The target is a PH domain-containing protein from Nostoc sp.

Target sequence: MSFNSFSDETKAYVLEGVALASDEKPCILSFVNLNHWCLITNERLIWTNYQEFNNLHYEAIETVDINKESLLRLGAYFKKQNQEINIKTESGENFIVNIGEAGGSVFALLSVLGWAVAKKKH

Starting minibinder: DKYKIEAIDNNNIKFEYKLEIEDGEIEVEVKDDKGDSIEVEVKDGEVKVEYNFPDDDDDFFVFNVYDDDDDLLLVILKTGGKLKVFVLPEDFN

Predicted starting complex, target first:
């Protein structure tokens, strides 16, 4: 989870795919494989899911929340099995992000992202 | 000053906690009704962690600490029988 806890090879691979600003810090990484990872920096959320590279600065995000379809699908298993976060942008776009980890990791990341979004709006 | 905590779990765990924040140092103790415990100390940019809970526990526990300006200071995540700690805002500086 912490970016610095990953191998140097994994960190280098992720950073080569991302053009971080000189004062931008990678903080939290969820890494499933080379085509599926999610990186939280102090400025933005960056993720891939095989077909897409996505990049959202916190200022562009209106809300982060659980995915309501996932809640309905999983029912009583939602807290342990859900891996998805729903993002709504200020421009009205919606993204479903699979962070590749379930359970507490989703809620921890929702806490961090919700805070980061709120902080950038003040 | 006033601090806020938020706890998220999958099993309505009853717990008690002790939180001390003084001169930029954070100490947290969390204990549940099963005798499981988590101790975290953040001092001079270093994090010390001691815990006692089963490594096969599939329940999770998230414990967030905010300051009175609603800035997130600390996330303690128990998941998959392991503990992960994120110290903020240093990670977001």
């Amino acid at each position: 989870m912490s970016f610095n806890s990953f191998s140097d090879e994994t960190k280098a691979y992720v950073l080569e795919g991302v053009a971080l600003a000189s004062d931008e810090k990678p903080c939290i990484l969820s890494f499933v494989n080379l085509n599926h990872w999610c990186l939280i920096t102090n400025e933005r959320l960056i993720w891939t899911n095989y077909q897409e590279f996505n990049n959202l600065h916190y200022e562009a995000i209106e809300t982060v929340d659980i995915n309501k379809e996932s809640l309905l699908r999983l029912g009583a298993y939602f807290k342990k099995q859900n891996q998805e976060i729903n993002i709504k942008t200020e421009s009205g776009e919606n993204f479903i992000v699979n962070i590749g980890e379930a359970g507490g990791s989703v809620f921890a990341l929702l806490s961090v992202l919700g805070w980061a979004v709120a902080k950038k709006k003040h | 000053d006033k601090y806020k905590i938020e706890a998220i779990d999958n099993n309505n765990i009853k717990f008690e906690y002790k939180l001390e924040i003084e001169d930029g140092e954070i100490e947290v103790e969390v204990k549940d009704d099963k005798g499981d415990s988590i101790e975290v100390e953040v001092k001079d940019g270093e994090v010390k962690v001691e815990y006692n809970f089963p490594d096969d526990d599939d329940d999770f526990f998230v414990f967030n600490v905010y300051d009175d300006d609603d800035d997130l200071l600390l996330v303690i995540l128990k998941t998959g029988g392991k503990l992960k700690v994120f110290v903020l805002p240093e990670d977001f500086n």

Nothing here is measured: every structure and binding effect is a computational prediction.

## Mutant 1: D70S+T79I

Problem: The binder's Asp70 grazes target Trp115, and its Thr79 grazes Gly104 and Ser105. Is predicted binding preserved with D70S+T79I?

Solution: No, it's greatly reduced, and the binder cannot be placed reliably. Such faint original contacts don't explain the loss.

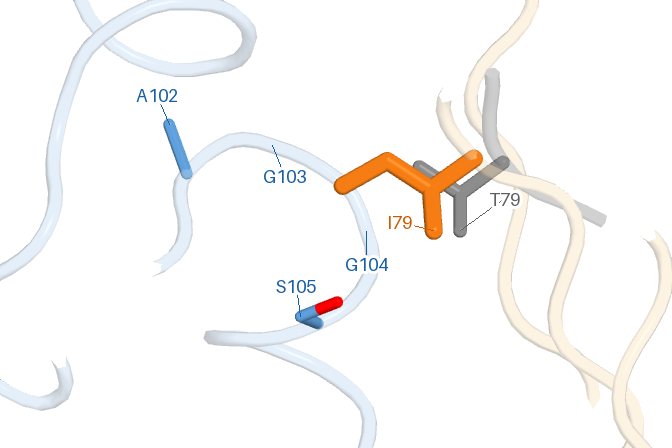
T79I overlaid on the earlier pose, with the old side chain gray, the new one orange and target Ala102 through Ser105 blue. Throughout, dashed lines are the polar contacts of just the one model drawn; the text counts only contacts that most of the models share.

## Mutant 2: V75A+N93S

Problem: The binder's Val75 brushes target Ala108 and Val112, and its Asn93 backbone hydrogen-bonds to Lys25. Is V75A+N93S predicted to bind more strongly?

Solution: No, far more weakly, with no dependable pose. Serine could keep a backbone bond, so the smaller side chain at 75 is a suspect, though neither substitution is isolated.

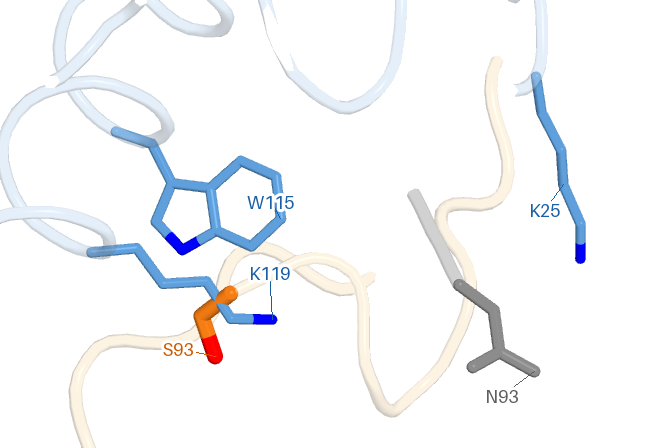
N93S overlaid on the earlier pose, with target Lys25, Trp115 and Lys119.

## Mutant 3: F86A+F92Y

Problem: The binder's Phe86 rests against target Met1, Ser2 and Ile28. Its Phe92 nestles among Cys27, Ile40, Thr41, Asn42, Tyr58, Val112, Trp115 and Ala116. Briefly: F86A+F92Y and predicted binding?

Solution: Severely impaired, with the pose uncertain. Alanine removes a ring, while tyrosine brings a hydroxyl into a largely nonpolar pocket. Either could be costly.

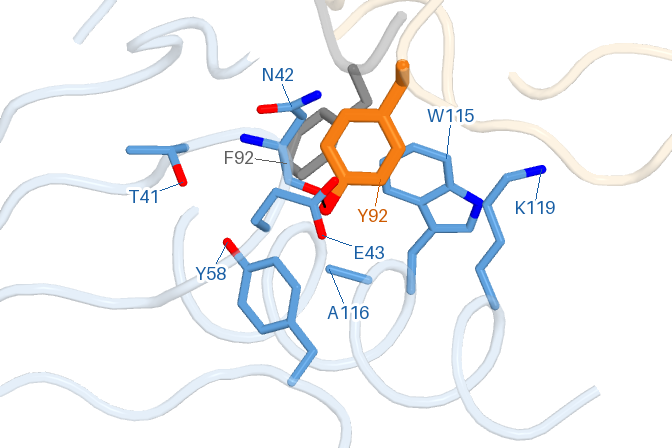
F92Y with target Thr41, Asn42, Tyr58, Trp115 and Ala116.

## Mutant 4: E6K+F60Y

Problem: The binder's Glu6 skims target Ser111, and its Phe60 lies against Lys79, Gly103, Gly104 and Phe107. Does E6K+F60Y weaken or strengthen predicted binding?

Solution: It weakens it. Tyr60 keeps the same neighbors, but Lys6 finds no lasting partner and binder Asp59 loses its salt bridge to target Lys80. Added positive charge may be unwelcome near the target's lysines.

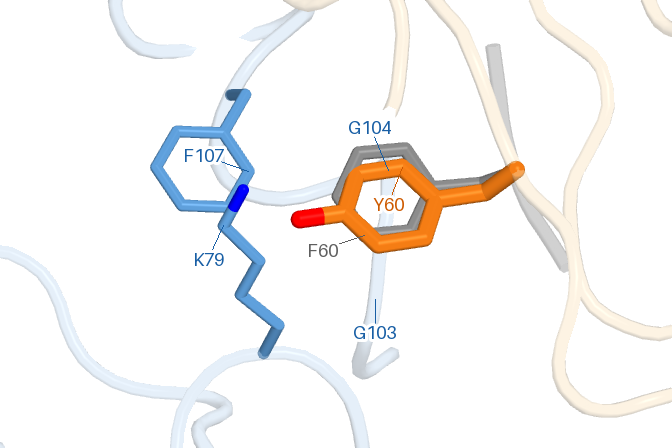
F60Y with target Lys79, Gly103, Gly104 and Phe107.

## Mutant 5: F60Q+L77M

Problem: The binder's Phe60 covers target Lys79, Gly103, Gly104 and Phe107, and its Leu77 meets Gly104, Ser105 and Ala108. Does predicted binding survive F60Q+L77M?

Solution: No, it falls sharply, and no reliable pose emerges. Glycines leave a flat surface that probably suits a ring better than flexible, polar glutamine, though methionine may share the blame.

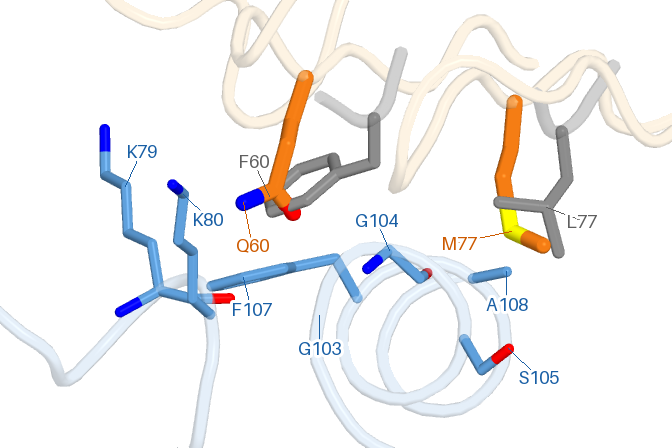
F60Q+L77M with target Lys79, Gly103, Gly104, Ser105, Phe107 and Ala108.

## Mutant 6: N10W+L72I

Problem: The binder's Asn10 sits against target Lys79 and Lys80, and its Leu72 against Val112 and Trp115. Is N10W+L72I expected to bind more strongly?

Solution: No, much more weakly, and its placement is unclear. Tryptophan may crowd the lysines, or isoleucine's earlier branch may spoil leucine's fit.

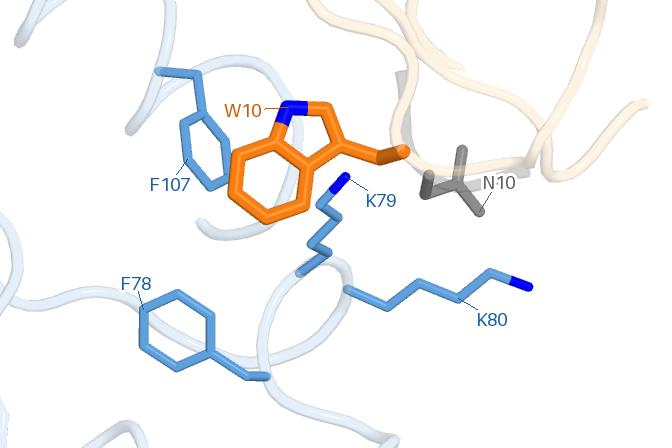
N10W overlaid on the earlier pose, with target Phe78, Lys79, Lys80 and Phe107.

## Mutant 7: F60W+T79Q

Problem: The binder's Phe60 contacts target Lys79, Gly103, Gly104 and Phe107, while its Thr79 only just reaches Gly104 and Ser105. What does F60W+T79Q do to predicted binding?

Solution: It improves it, and both substitutions carry forward. Trp60 keeps the packing and adds a hydrogen bond to the target's Lys79 backbone. Binder Gln79 touches Gly103 and hydrogen-bonds to Ser105 and the backbone of Ala102 and Gly104. Together, these bonds to exposed backbone plausibly outweigh the salt bridges that binder Asp58 and Asp59 lose with Lys80.

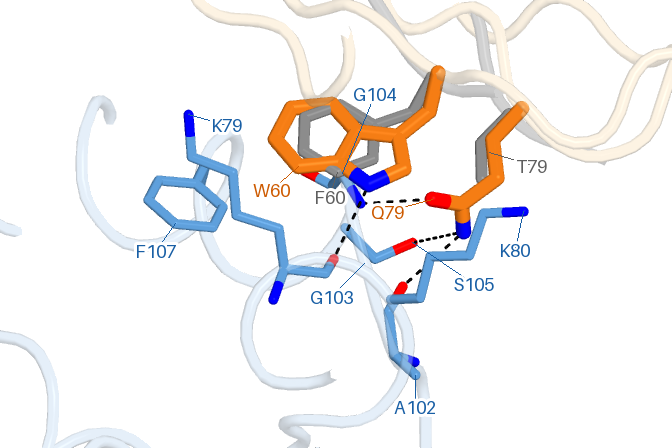
F60W+T79Q with target Lys79, Ala102 through Ser105, and Phe107.

## Mutant 8: N10D+K84R+V87N

Problem: In the best design so far, Asn10 touches target Lys79, Lys84 touches Met1 and pairs with Glu101, and Val87 has no regular target partner. Does N10D+K84R+V87N weaken or strengthen modelled binding?

Solution: It strengthens it, and all three are kept. Asp10 forms a salt bridge with target Lys80, as does binder Asp59 again. Arg84 retains lysine's contacts and adds a hydrogen bond to Ser105, while Asn87 stays uninvolved. Better charge pairing is a likely reason, but no substitution earns sole credit.

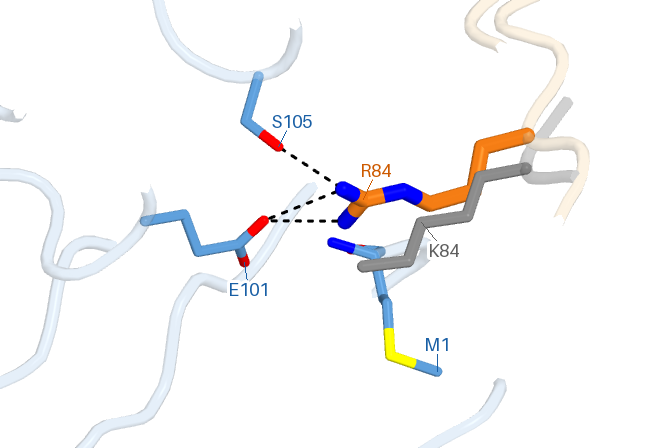
K84R with target Met1, Glu101 and Ser105.

## Mutant 9: D10Q+V75L

Problem: The binder's Asp10 lies against target Lys79 and pairs with Lys80, and its Val75 contacts Ala108. Is predicted binding preserved with D10Q+V75L?

Solution: No, it's reduced. Gln10 only brushes the lysines, and the Asp59 salt bridge goes too. Leu75 still meets Ala108, but binder Leu77 no longer does. Lost charge or crowding could be responsible.

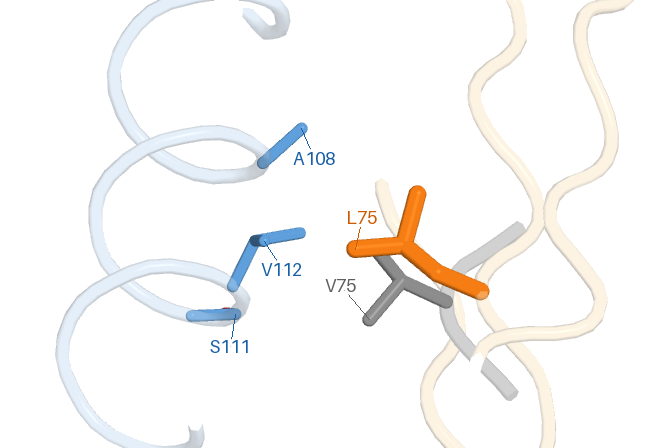
V75L with target Ala108, Ser111 and Val112.

## Mutant 10: V30A+Y51Q

Problem: The binder's strand residues Val30 and Tyr51 make no consistent target contact. Is V30A+Y51Q predicted to bind more strongly?

Solution: Yes, it appears to, and becomes the best design so far. Neither new residue engages the target, though binder Asn93 regains its backbone bond to Lys25. The contacts explain little, so the effect may be indirect.

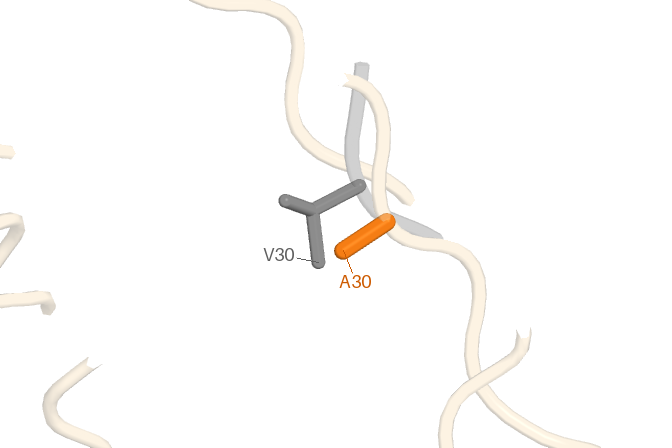
V30A, with no target residue near enough to draw.

## Mutant 11: D59P+L77A+D91E

Problem: The binder's Asp59 pairs with target Lys80, its Leu77 covers Gly104, Ser105 and Ala108, and its Asp91 grazes Cys27. Briefly: D59P+L77A+D91E and predicted binding?

Solution: Badly impaired. Pro59 loses the salt bridge, Ala77 scarcely reaches Ala108, and Glu91 makes only glancing contacts. The target's small helix residues probably need a larger side chain to cover them, although the lost charge may also matter.

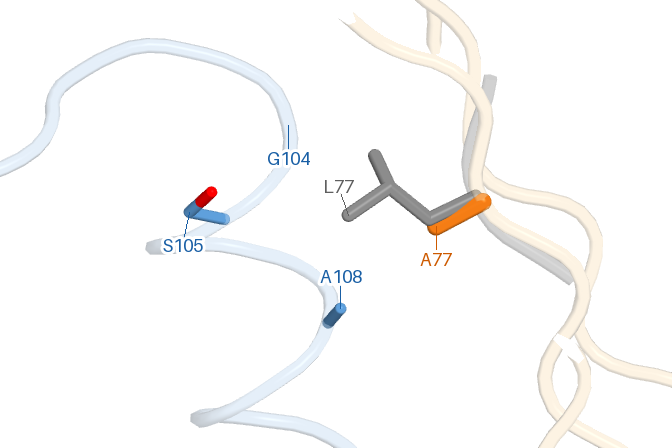
L77A with target Gly104, Ser105 and Ala108.

## Mutant 12: D58N+L72G

Problem: The binder's Asp58 skims target Lys80, and its Leu72 leans on Ser111 and Trp115. Does D58N+L72G weaken or strengthen predicted binding?

Solution: It weakens it greatly. Asn58 gains a backbone bond to Lys80, but Gly72 hardly meets Trp115. Removing leucine likely uncovers that ring and loosens the binder's loop.

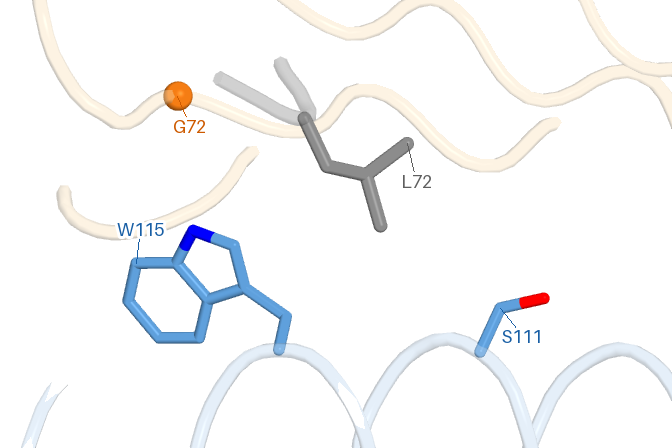
L72G with target Ser111 and Trp115.

## Mutant 13: D9L+L72F

Problem: The binder's Asp9 backbone bonds to target Lys79, and its Leu72 contacts Ser111 and Trp115. Does predicted binding hold up with D9L+L72F?

Solution: No, it drops steeply. Leu9 keeps the backbone bond and Phe72 adds Val112, but binder Val75 and Leu77 lose Ala108, and Phe86 loses Val112. The ring may wedge its neighbors off the helix, or removing a charge near the lysines may hurt.

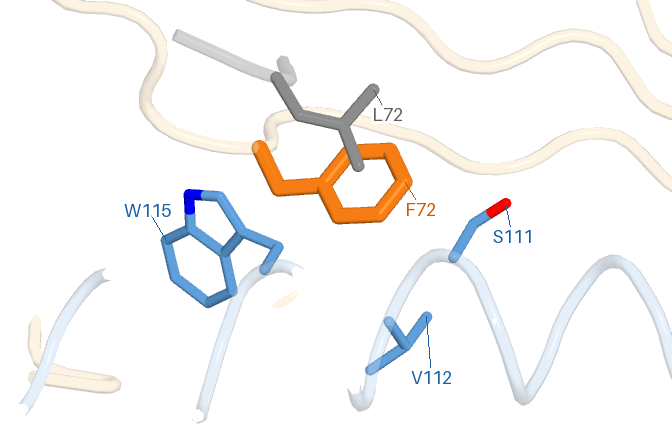
L72F with target Ser111, Val112 and Trp115.

## Mutant 14: V75A+D91M

Problem: The binder's Val75 rests on target Ala108 and Val112, while its Asp91 brushes Cys27. Is V75A+D91M expected to bind more strongly?

Solution: No, more weakly. Met91 settles against Ser2, Cys27 and Ile28, but Ala75 loses contact, and binder Leu77 and Phe86 slip from Ala108 and Val112. New packing at the rim seemingly cannot repay a gap over the helix.

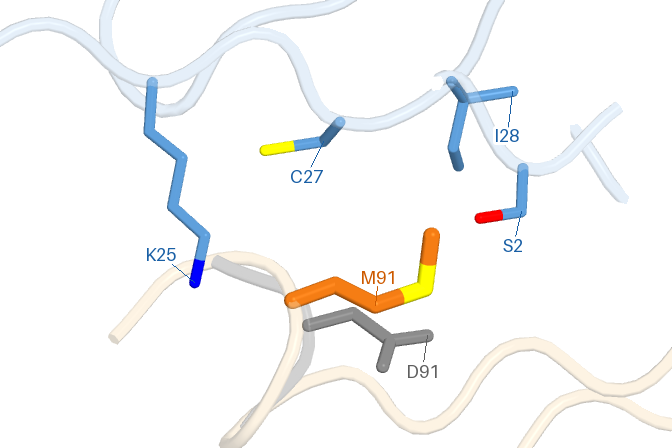
D91M with target Ser2, Lys25, Cys27 and Ile28.

## Mutant 15: D9N+L88M

Problem: The binder's Asp9 backbone bonds to target Lys79, and its Leu88 sits against Val112 and Trp115. How does D9N+L88M affect predicted binding?

Solution: It impairs it heavily. Both positions keep their contacts and Met88 adds Ile28, but binder Phe92 loses Val112 and Asn93 loses its Lys25 bond. Methionine may disturb the binder's tail. Alternatively, Asp9's charge, also removed in mutant 13, may matter.

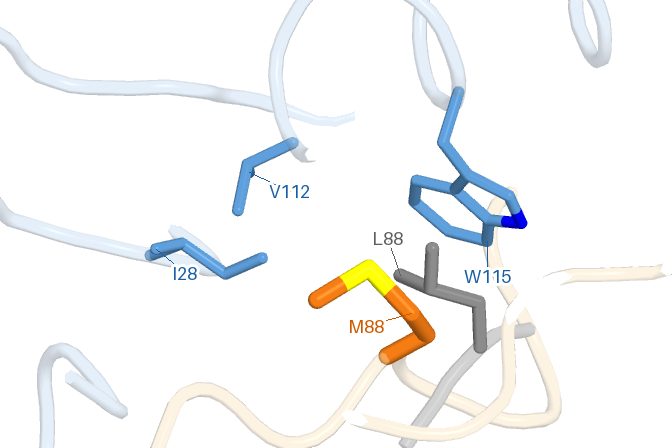
L88M with target Ile28, Val112 and Trp115.

## Mutant 16: L88G+N93R

Problem: The binder's Leu88 contacts target Val112 and Trp115, and its Asn93 backbone bonds to Lys25. Does L88G+N93R weaken or strengthen computed binding?

Solution: It weakens it sharply. Gly88 only grazes Trp115, and Arg93 trades the bond for a faint touch on Asn42. Binder Phe92 picks up Tyr58 and Ala116, apparently too little to offset these losses.

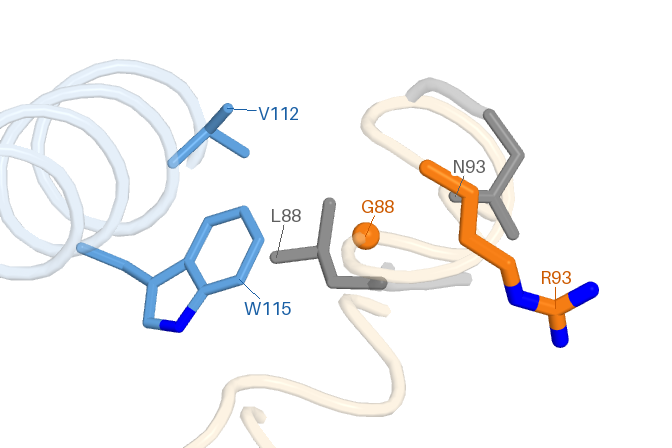
L88G+N93R with target Val112 and Trp115.

## Mutant 17: W60S+F86L

Problem: The binder's Trp60 bonds to the target's Lys79 backbone and covers Gly103, Gly104 and Phe107. Its Phe86 meets Ile28 and Val112. Is predicted binding preserved with W60S+F86L?

Solution: No, it's far lower. Ser60 just skims Gly104, and Leu86 contacts Met1 instead. Binder Asp9 and Asp10 also lose their bonds to Lys79 and Lys80, suggesting that the large ring helps seat this end of the interface.

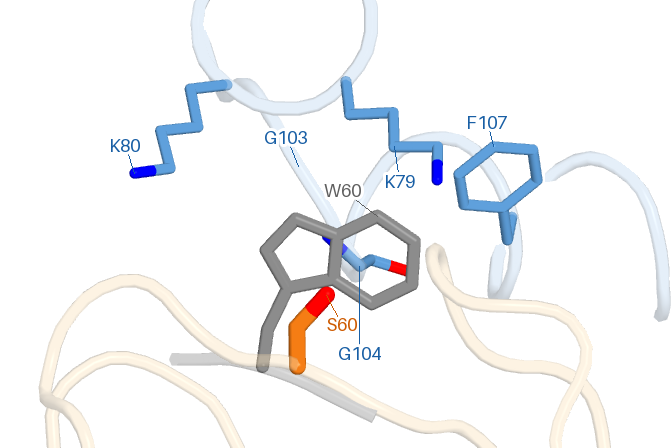
W60S with target Lys79, Lys80, Gly103, Gly104 and Phe107.

## What this target wants

The best design overall is mutant 10, carrying N10D+V30A+Y51Q+F60W+T79Q+K84R+V87N. Its predicted binding is far better than the starting design's, and its interface is modelled with confidence.

Final sequence: DKYKIEAIDDNNIKFEYKLEIEDGEIEVEAKDDKGDSIEVEVKDGEVKVEQNFPDDDDDWFVFNVYDDDDDLLLVILKQGGKLRVFNLPEDFN

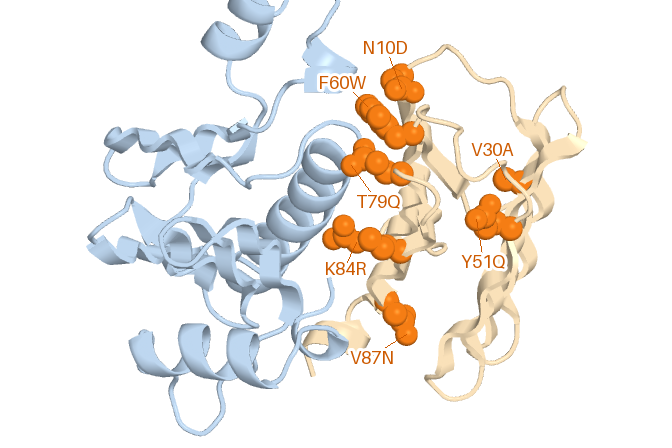
The final complex, with the target pale blue, the binder pale orange and the changed side chains as orange spheres.

The predictions favor close nonpolar cover of the target helix from Gly104 to Trp115, supplied by the binder's Val62, Leu72, Val75, Leu77, Phe86 and Leu88. Binder Phe92 fills the adjoining pocket. Position 60 appears to need an aromatic ring, and tryptophan there also bonds to the target's backbone.

Around this core, they favor matched polar groups on the binder: Gln79 for the target's Ala102 to Ser105 stretch, Asn64 for Ser111, Arg84 for Glu101, and Asp10 and Asp59 for Lys80.

They disfavor shrinking the nonpolar anchors, reshaping the leucines and removing acidic residues near the target's Lys79 and Lys80. Because every mutant combines substitutions, these preferences remain inferences.